Ranking minibinder variants against RQC P-site tRNA stabilizing factor

Target, RQC P-site tRNA stabilizing factor: MRIDKFLKVSRLVKRRTVAKEMADQGRVKVNDRVVKSSYDVKLGDVIEIGFGTKQLKARVLDLRETTKKAEASDLYELIN

Starting minibinder: NEEERDEEEKEEFLEELRGMSALEQANDLINEMDASLVLMQNAASQRQYRRFLRRFRLDLEVLERVARESGDPRVRRAVREFRYRLANQ

A model of the two together, with the target as the first chain:
């Protein structure tokens, strides 16, 4: 699954075009390395997302493609 | 096309917000607005800049509505802060 899609499906970013551009501007890291929006996410990846004034850090728990908002937070766990 | 995709994404985003509490809506909007300002500041083209400025302005209008309807002073403060940040781009 592309990281821009994963970010949208997980609702870590609410709009896919925002997720795509955040990654392409170097604001998304996976395992401490900057990635482009096309990066293929793997289970256990640690994603760091820069939202300007704050950052979120999450570990990938599941790669299931869900459209349900209620399932979105099951795909990751927030970490330090 | 890009405009149709942006409209569909806008409608999906707004629909998901409608099912949330005022505080949940504000938190989502603040994150998206913070991202949009940074993406505008680093835009590679005028087209990219206008695209994210348009998103930011939509989100600000929605955040203003949430502030009015909820009466939450934390949401009103966020509105003031984003207005200031936009004016000082």
């Amino acid at each position: 699954m592309r990281i821009d899609k994963f970010l949208k499906v997980s609702r870590l970013v609410k709009r896919r075009t925002v997720a795509k551009e955040m990654a392409d501007q170097g604001r998304v890291k996976v395992n401490d390395r900057v990635v482009k929006s096309s990066y293929d996410v793997k289970l256990g990846d640690v994603i760091e997302i820069g939202f300007g004034t704050k950052q979120l850090k999450a570990r990938v728990l599941d790669l299931r493609e869900t459209t349900k908002k209620a399932e979105a937070s099951d795909l990751y766990e927030l970490i330090n | 096309n890009e405009e149709e995709r942006d409209e569909e994404e806008k409608e999906e985003f707004l629909e998901e917000l409608r099912g949330m509490s005022a505080l949940e809506q504000a938190n989502d909007l603040i994150n998206e607005m913070d991202a949009s300002l940074v993406l505008m500041q680093n835009a590679a083209s005028q087209r990219q800049y206008r695209r994210f400025l348009r998103r930011f302005r939509l989100d600000l209008e929605v955040l203003e509505r949430v502030a009015r309807e909820s009466g939450d002073p934390r949401v009103r403060r966020a509105v003031r802060e984003f207005r200031y940040r936009l004016a000082n781009q």

All structures and binding effects described here are computed predictions, and none has been measured.

1. Binder E16, in helix 1, forms a salt bridge with target R11. What does the mutation E16I do? Prediction: It ranks worse than the starting design, which remains the incumbent. Isoleucine only grazes R11, and binder M20 loses its contact with target K69. The missing charge pair is the likely cost, despite new contacts from helix 3.

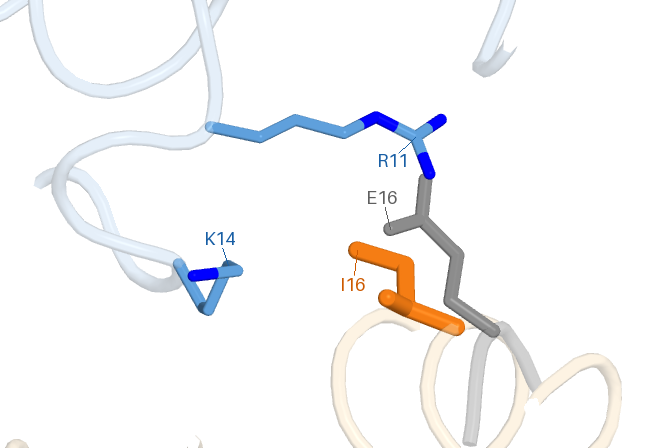
E16I beside target R11 and K14, with the old side chain in gray, the new one in orange and target residues in blue. Only one of the repeated predictions is pictured each time, with dashes for its possible hydrogen bonds; some don't hold up in repeat predictions, and the text doesn't count them.

2. Binder L39, in helix 2, rests against target E21, M22 and Q25, with a backbone hydrogen bond to Q25. How does L39Q fare? Prediction: A large loss. The binder can no longer be placed reliably on the target, which suggests that a polar amide cannot replace leucine's nonpolar packing.

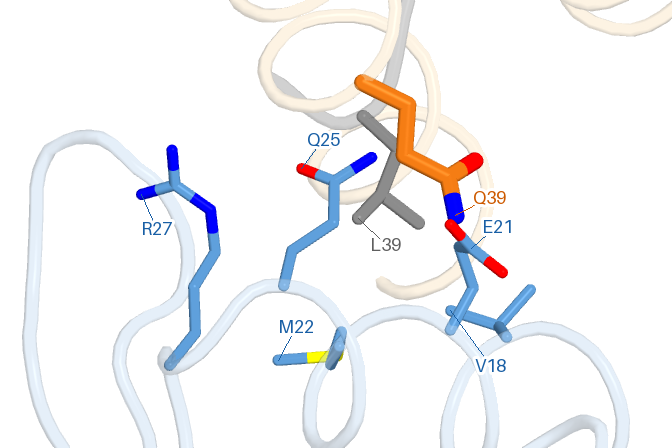
L39Q laid onto the earlier design's pose, with target V18, E21, M22, Q25 and R27.

3. In helix 3, binder R55 hydrogen-bonds to target T17. What follows from R55P? Prediction: The variant ranks worse. Proline touches target R15 instead, and binder E9 loses its hydrogen bonds to the backbone of target R16 and T17. Lacking a backbone NH, proline may also disturb the helix.

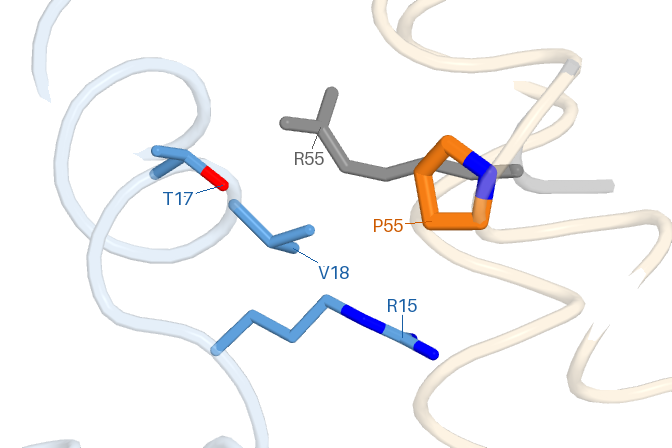
R55P with target R15, T17 and V18.

4. Binder F52, also in helix 3, lies against target V18 and E21. What happens when F52Y adds a hydroxyl? Prediction: A gain, making this the incumbent. Tyrosine keeps only the E21 contact, while binder R51 and R55 form salt bridges with target E21, and R55 meets target V18. A more polar residue may suit this charged neighbourhood, although a few contacts elsewhere lapse.

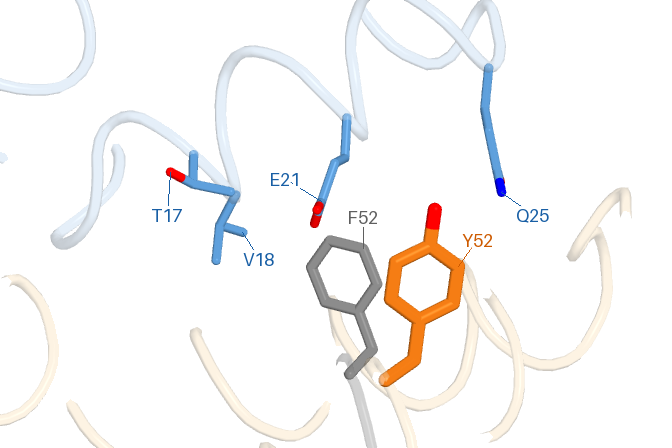
F52Y with target T17, V18, E21 and Q25.

5. Binder E9, in helix 1, contacts target R15 and T17 and hydrogen-bonds to both the side chain and backbone of T17. Where does E9Y rank? Prediction: Far worse than the incumbent. Tyrosine touches and hydrogen-bonds to R15 but leaves T17, and the binder's salt bridges to target K8, R11 and K14 disappear. Trading the carboxylate for a bulky ring seems to shift the wider interface.

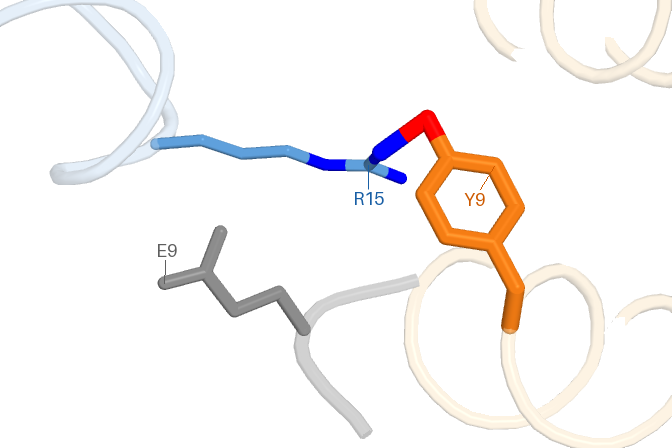
E9Y beside target R15, with the old binder laid onto the new pose.

6. Binder L39 sits against target E21, M22 and Q25. What if L39R puts a positive charge there? Prediction: The loss is large, and no dependable binding arrangement emerges. Arginine could in principle pair with E21, but this round and L39Q both point to a need for nonpolar packing.

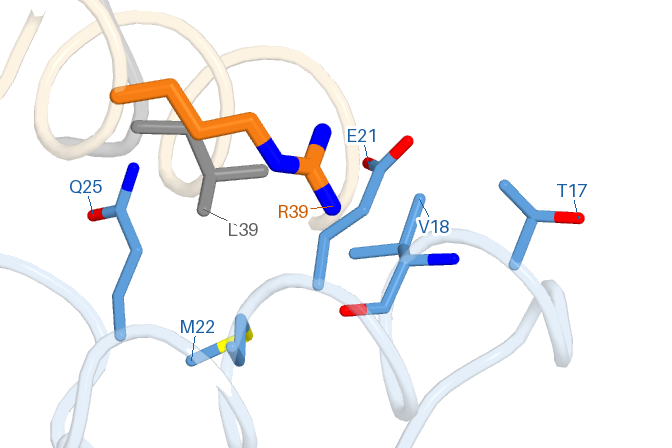
L39R laid onto the earlier design's pose, with target T17, V18, E21, M22 and Q25.

7. Binder A35, in helix 2, touches target M22 and F51. How does A35R compare? Prediction: It ranks far worse, leaving the binder's placement uncertain. Burying a charged group against methionine and phenylalanine probably costs too much, since neither replaces the water it must shed.

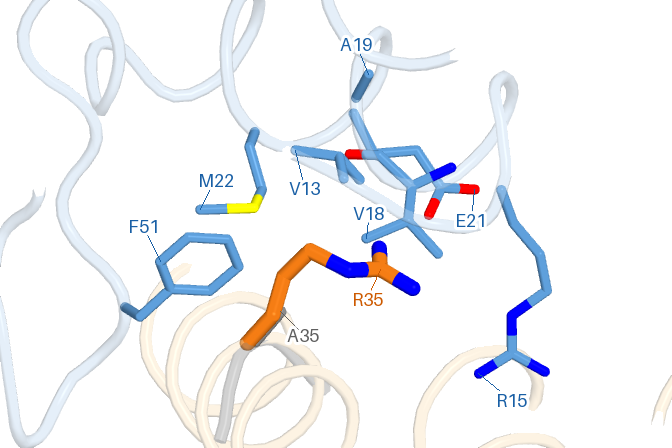
A35R laid onto the earlier design's pose, with target V13, R15, V18, A19, E21, M22 and F51.

8. Binder K10, in helix 1, has no lasting contact with the target. Does K10F matter? Prediction: It ranks better and joins F52Y in the incumbent. Phenylalanine just brushes target R15, and binder E16 gains a backbone hydrogen bond with target K69. Removing a positive charge near a basic loop may help, but the contacts do not clearly explain the gain.

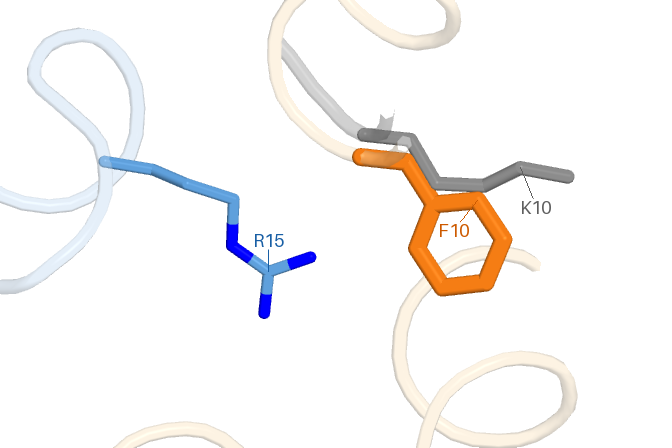
K10F with target R15.

9. Binder E9 still touches target R15 and hydrogen-bonds to target T17. What comes of shortening it with E9S? Prediction: A loss. Serine keeps a hydrogen bond to the T17 side chain but gives up the backbone bond and the packing. It probably lacks the reach and charge that suit glutamate to this site.

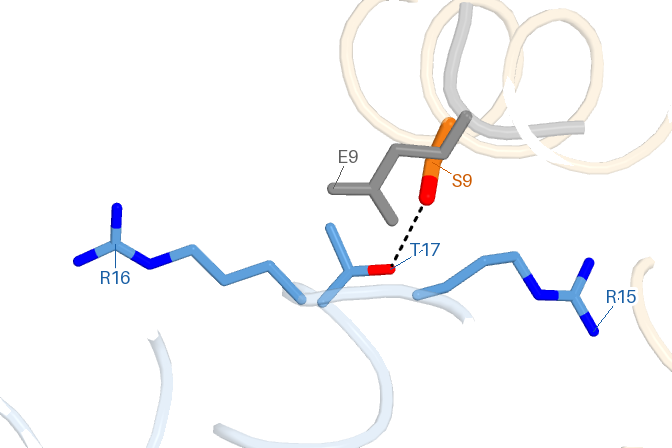
E9S with target R15, R16 and T17.

10. Binder R77, in helix 4, makes no consistent target contact. What is the effect of R77Y? Prediction: Essentially no change, so the incumbent stays. Tyrosine does not engage the target either, as expected of a position away from the interface.

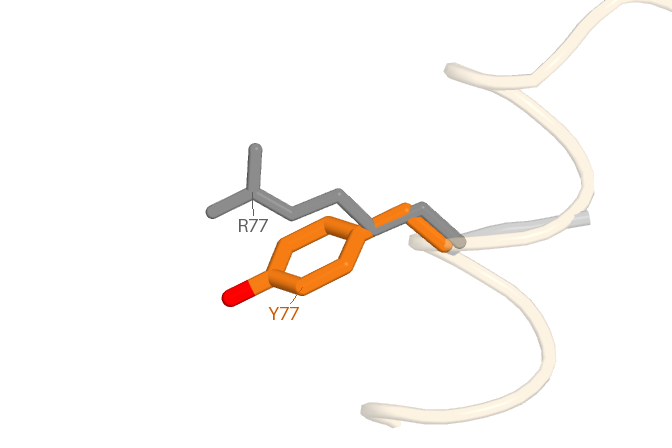
R77Y, with no target residue near enough to draw.

11. How does E9W fare, replacing the binder glutamate that meets target R15 and T17 with tryptophan? Prediction: A large loss. The ring scarcely reaches R15, and the T17 hydrogen bonds are gone. Both aromatics fare worse here than serine, plausibly because serine preserves part of the link to T17.

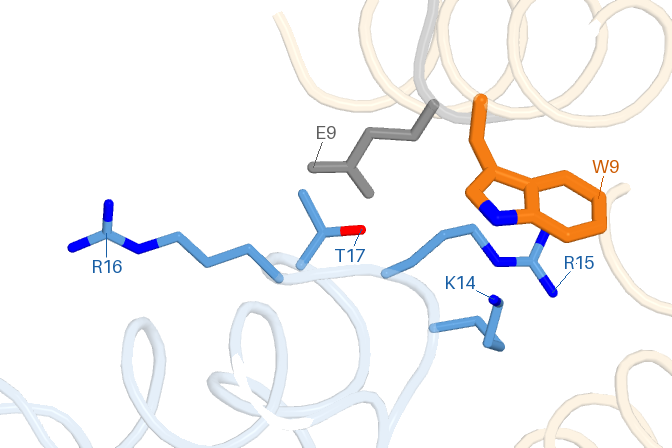
E9W with target K14, R15, R16 and T17.

12. Binder N42, in helix 2, has a backbone hydrogen bond with target Q25. What does N42L bring? Prediction: It ranks about level and is not kept. Leucine leans on Q25, while binder L39 loses its own hydrogen bond to that residue. The added packing may roughly offset the lost polar contacts.

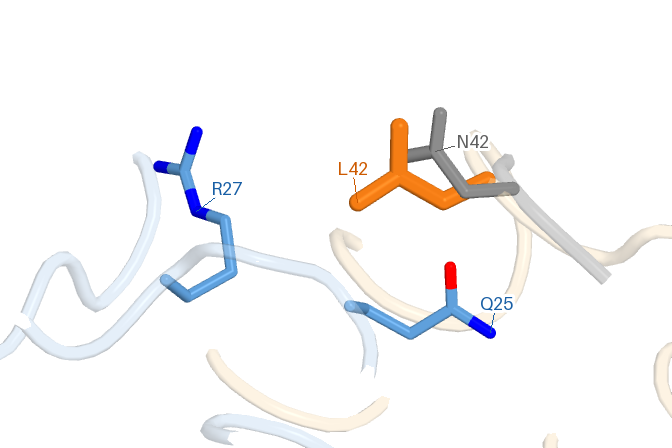
N42L with target Q25 and R27.

13. Binder R85, in helix 4, only skims target T53. Does R85L move the ranking? Prediction: Hardly at all, and the incumbent stands. Leucine makes no persistent contact, and binder D34 loses its hydrogen bond to T53, suggesting that this bond contributes little.

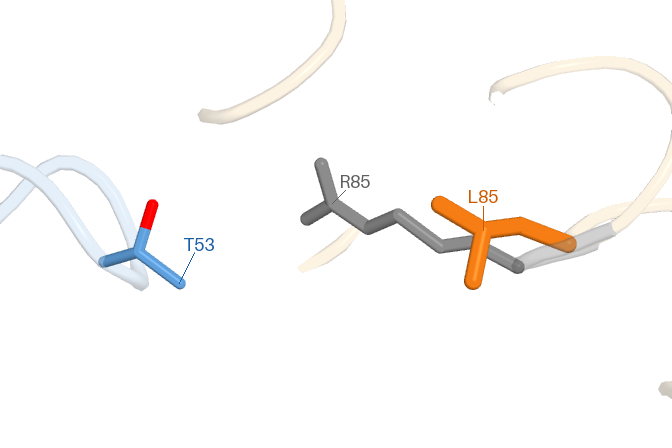
R85L with target T53.

14. Binder Y52 rests on target E21. What happens when Y52S removes the ring? Prediction: The rank is much the same, and tyrosine stays. Serine makes only glancing contact with E21, so the ring appears dispensable. Tyrosine's advantage over phenylalanine may lie in polarity, which serine shares.

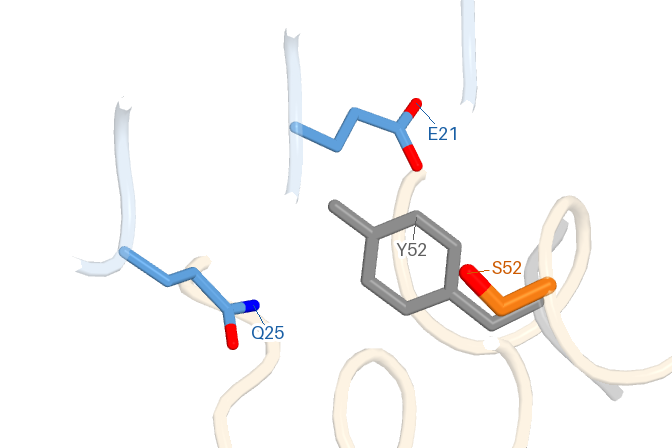
Y52S with target E21 and Q25.

15. Binder A35 offers only a methyl group to target M22 and F51. Where does the longer A35M rank? Prediction: Better, and it is carried forward. Methionine keeps both contacts and also reaches target V13 and V18. Nearby, binder V38 meets target F51 and binder D34 pairs with target K54. A flexible nonpolar chain seems to fill a hydrophobic pocket, implying that arginine's problem is more its charge than its length.

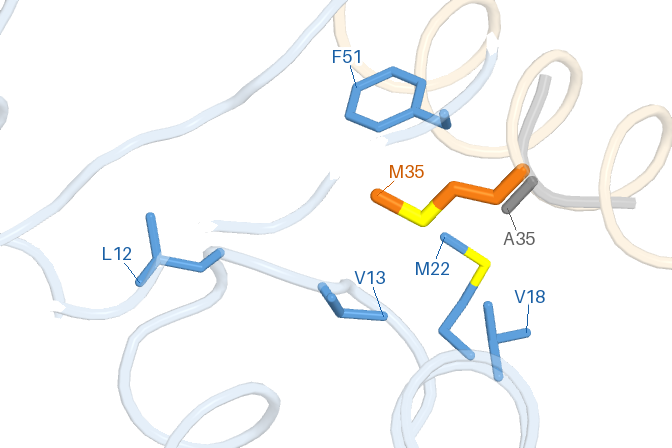
A35M with target L12, V13, V18, M22 and F51.

16. Binder D34, in helix 2, now touches target F51 and forms a salt bridge with target K54. What does D34E change? Prediction: Neither a clear gain nor a loss, so aspartate remains. Glutamate keeps the F51 contact without the salt bridge, which therefore seems to add little.

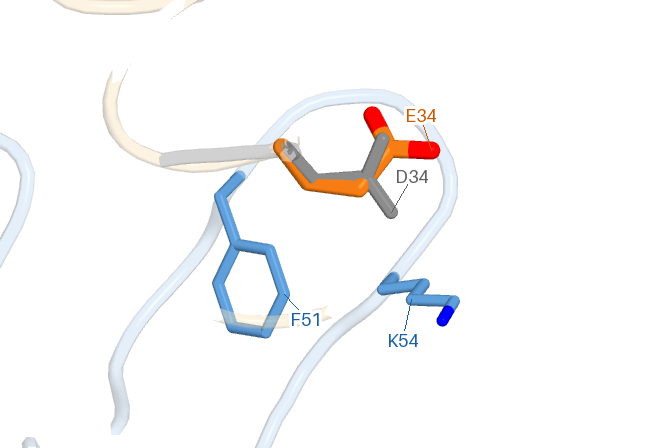
D34E with target F51 and K54.

17. Binder D59, in helix 3, forms a salt bridge with target R15. How does D59P compare with the incumbent? Prediction: It ranks far worse. Proline hardly meets R15, binder F13 loses its contact with that arginine, and binder R51 parts from target E21. The lost charge and a distorted helix could both contribute, and this round cannot separate them.

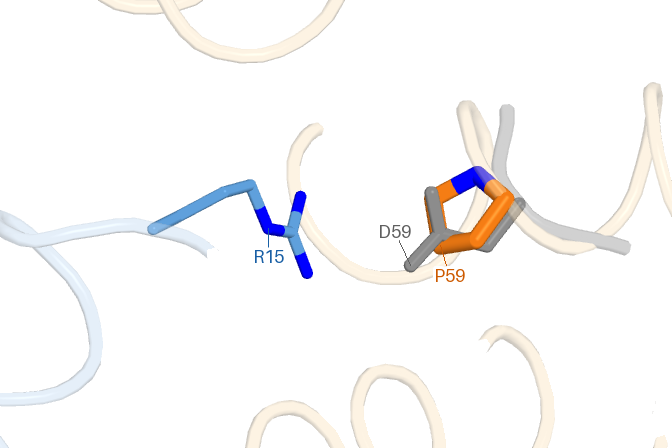
D59P with target R15.

18. Binder E32, in helix 2, lies against target K14, hydrogen-bonds to its backbone and pairs with target R15. What results from E32W? Prediction: A large loss, with no well-defined complex. Tryptophan can neither accept that hydrogen bond nor balance the charge, and its bulk may crowd the target loop.

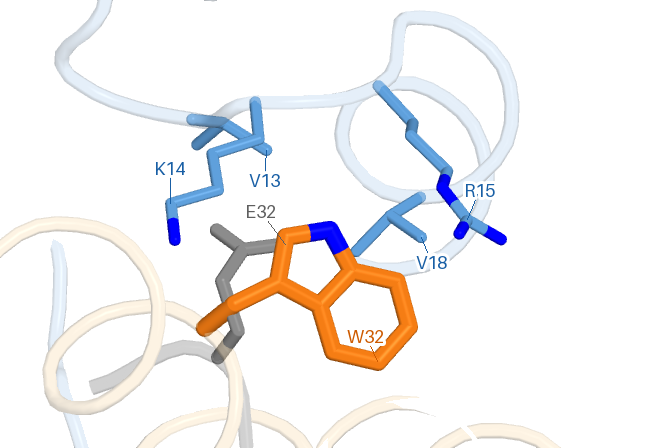
E32W with target V13, K14, R15 and V18.

The best design overall carries K10F+A35M+F52Y. It ranks far better than the start, and its interface is predicted with confidence.

Final sequence: NEEERDEEEFEEFLEELRGMSALEQANDLINEMDMSLVLMQNAASQRQYRRYLRRFRLDLEVLERVARESGDPRVRRAVREFRYRLANQ

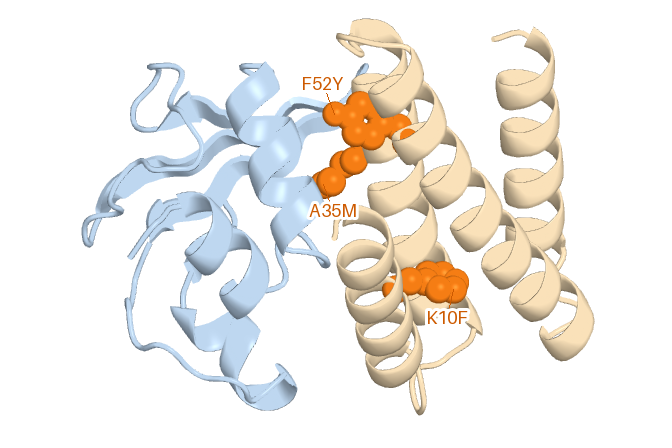
The final complex, with the target in pale blue, the binder in pale orange and the side chains of K10F+A35M+F52Y as orange spheres.

The predictions favor a binder that combines nonpolar packing with well-placed acids. Helix 2 supplies the packing: methionine at binder position 35 reaches target V13, V18, M22 and F51, and leucine at 39 covers target E21, M22 and Q25. The acids face the target's basic stretch. Binder E9 holds target T17 through hydrogen bonds, binder E32 and D59 pair with target R15, and binder E16 pairs with target R11. Binder E12 and D28 also form modelled salt bridges, though no round tests them.

At the margins, the predictions prefer phenylalanine to lysine at binder position 10, and tyrosine to phenylalanine at 52, where serine does about as well as tyrosine. Binder positions 34, 42, 77 and 85 each tolerate the one mutation tried. The changes to avoid, on these predictions, are polar or charged replacements for L39, arginine at 35, large aromatics at 9 or 32, loss of the acid at 9 or 16, and proline within helix 3.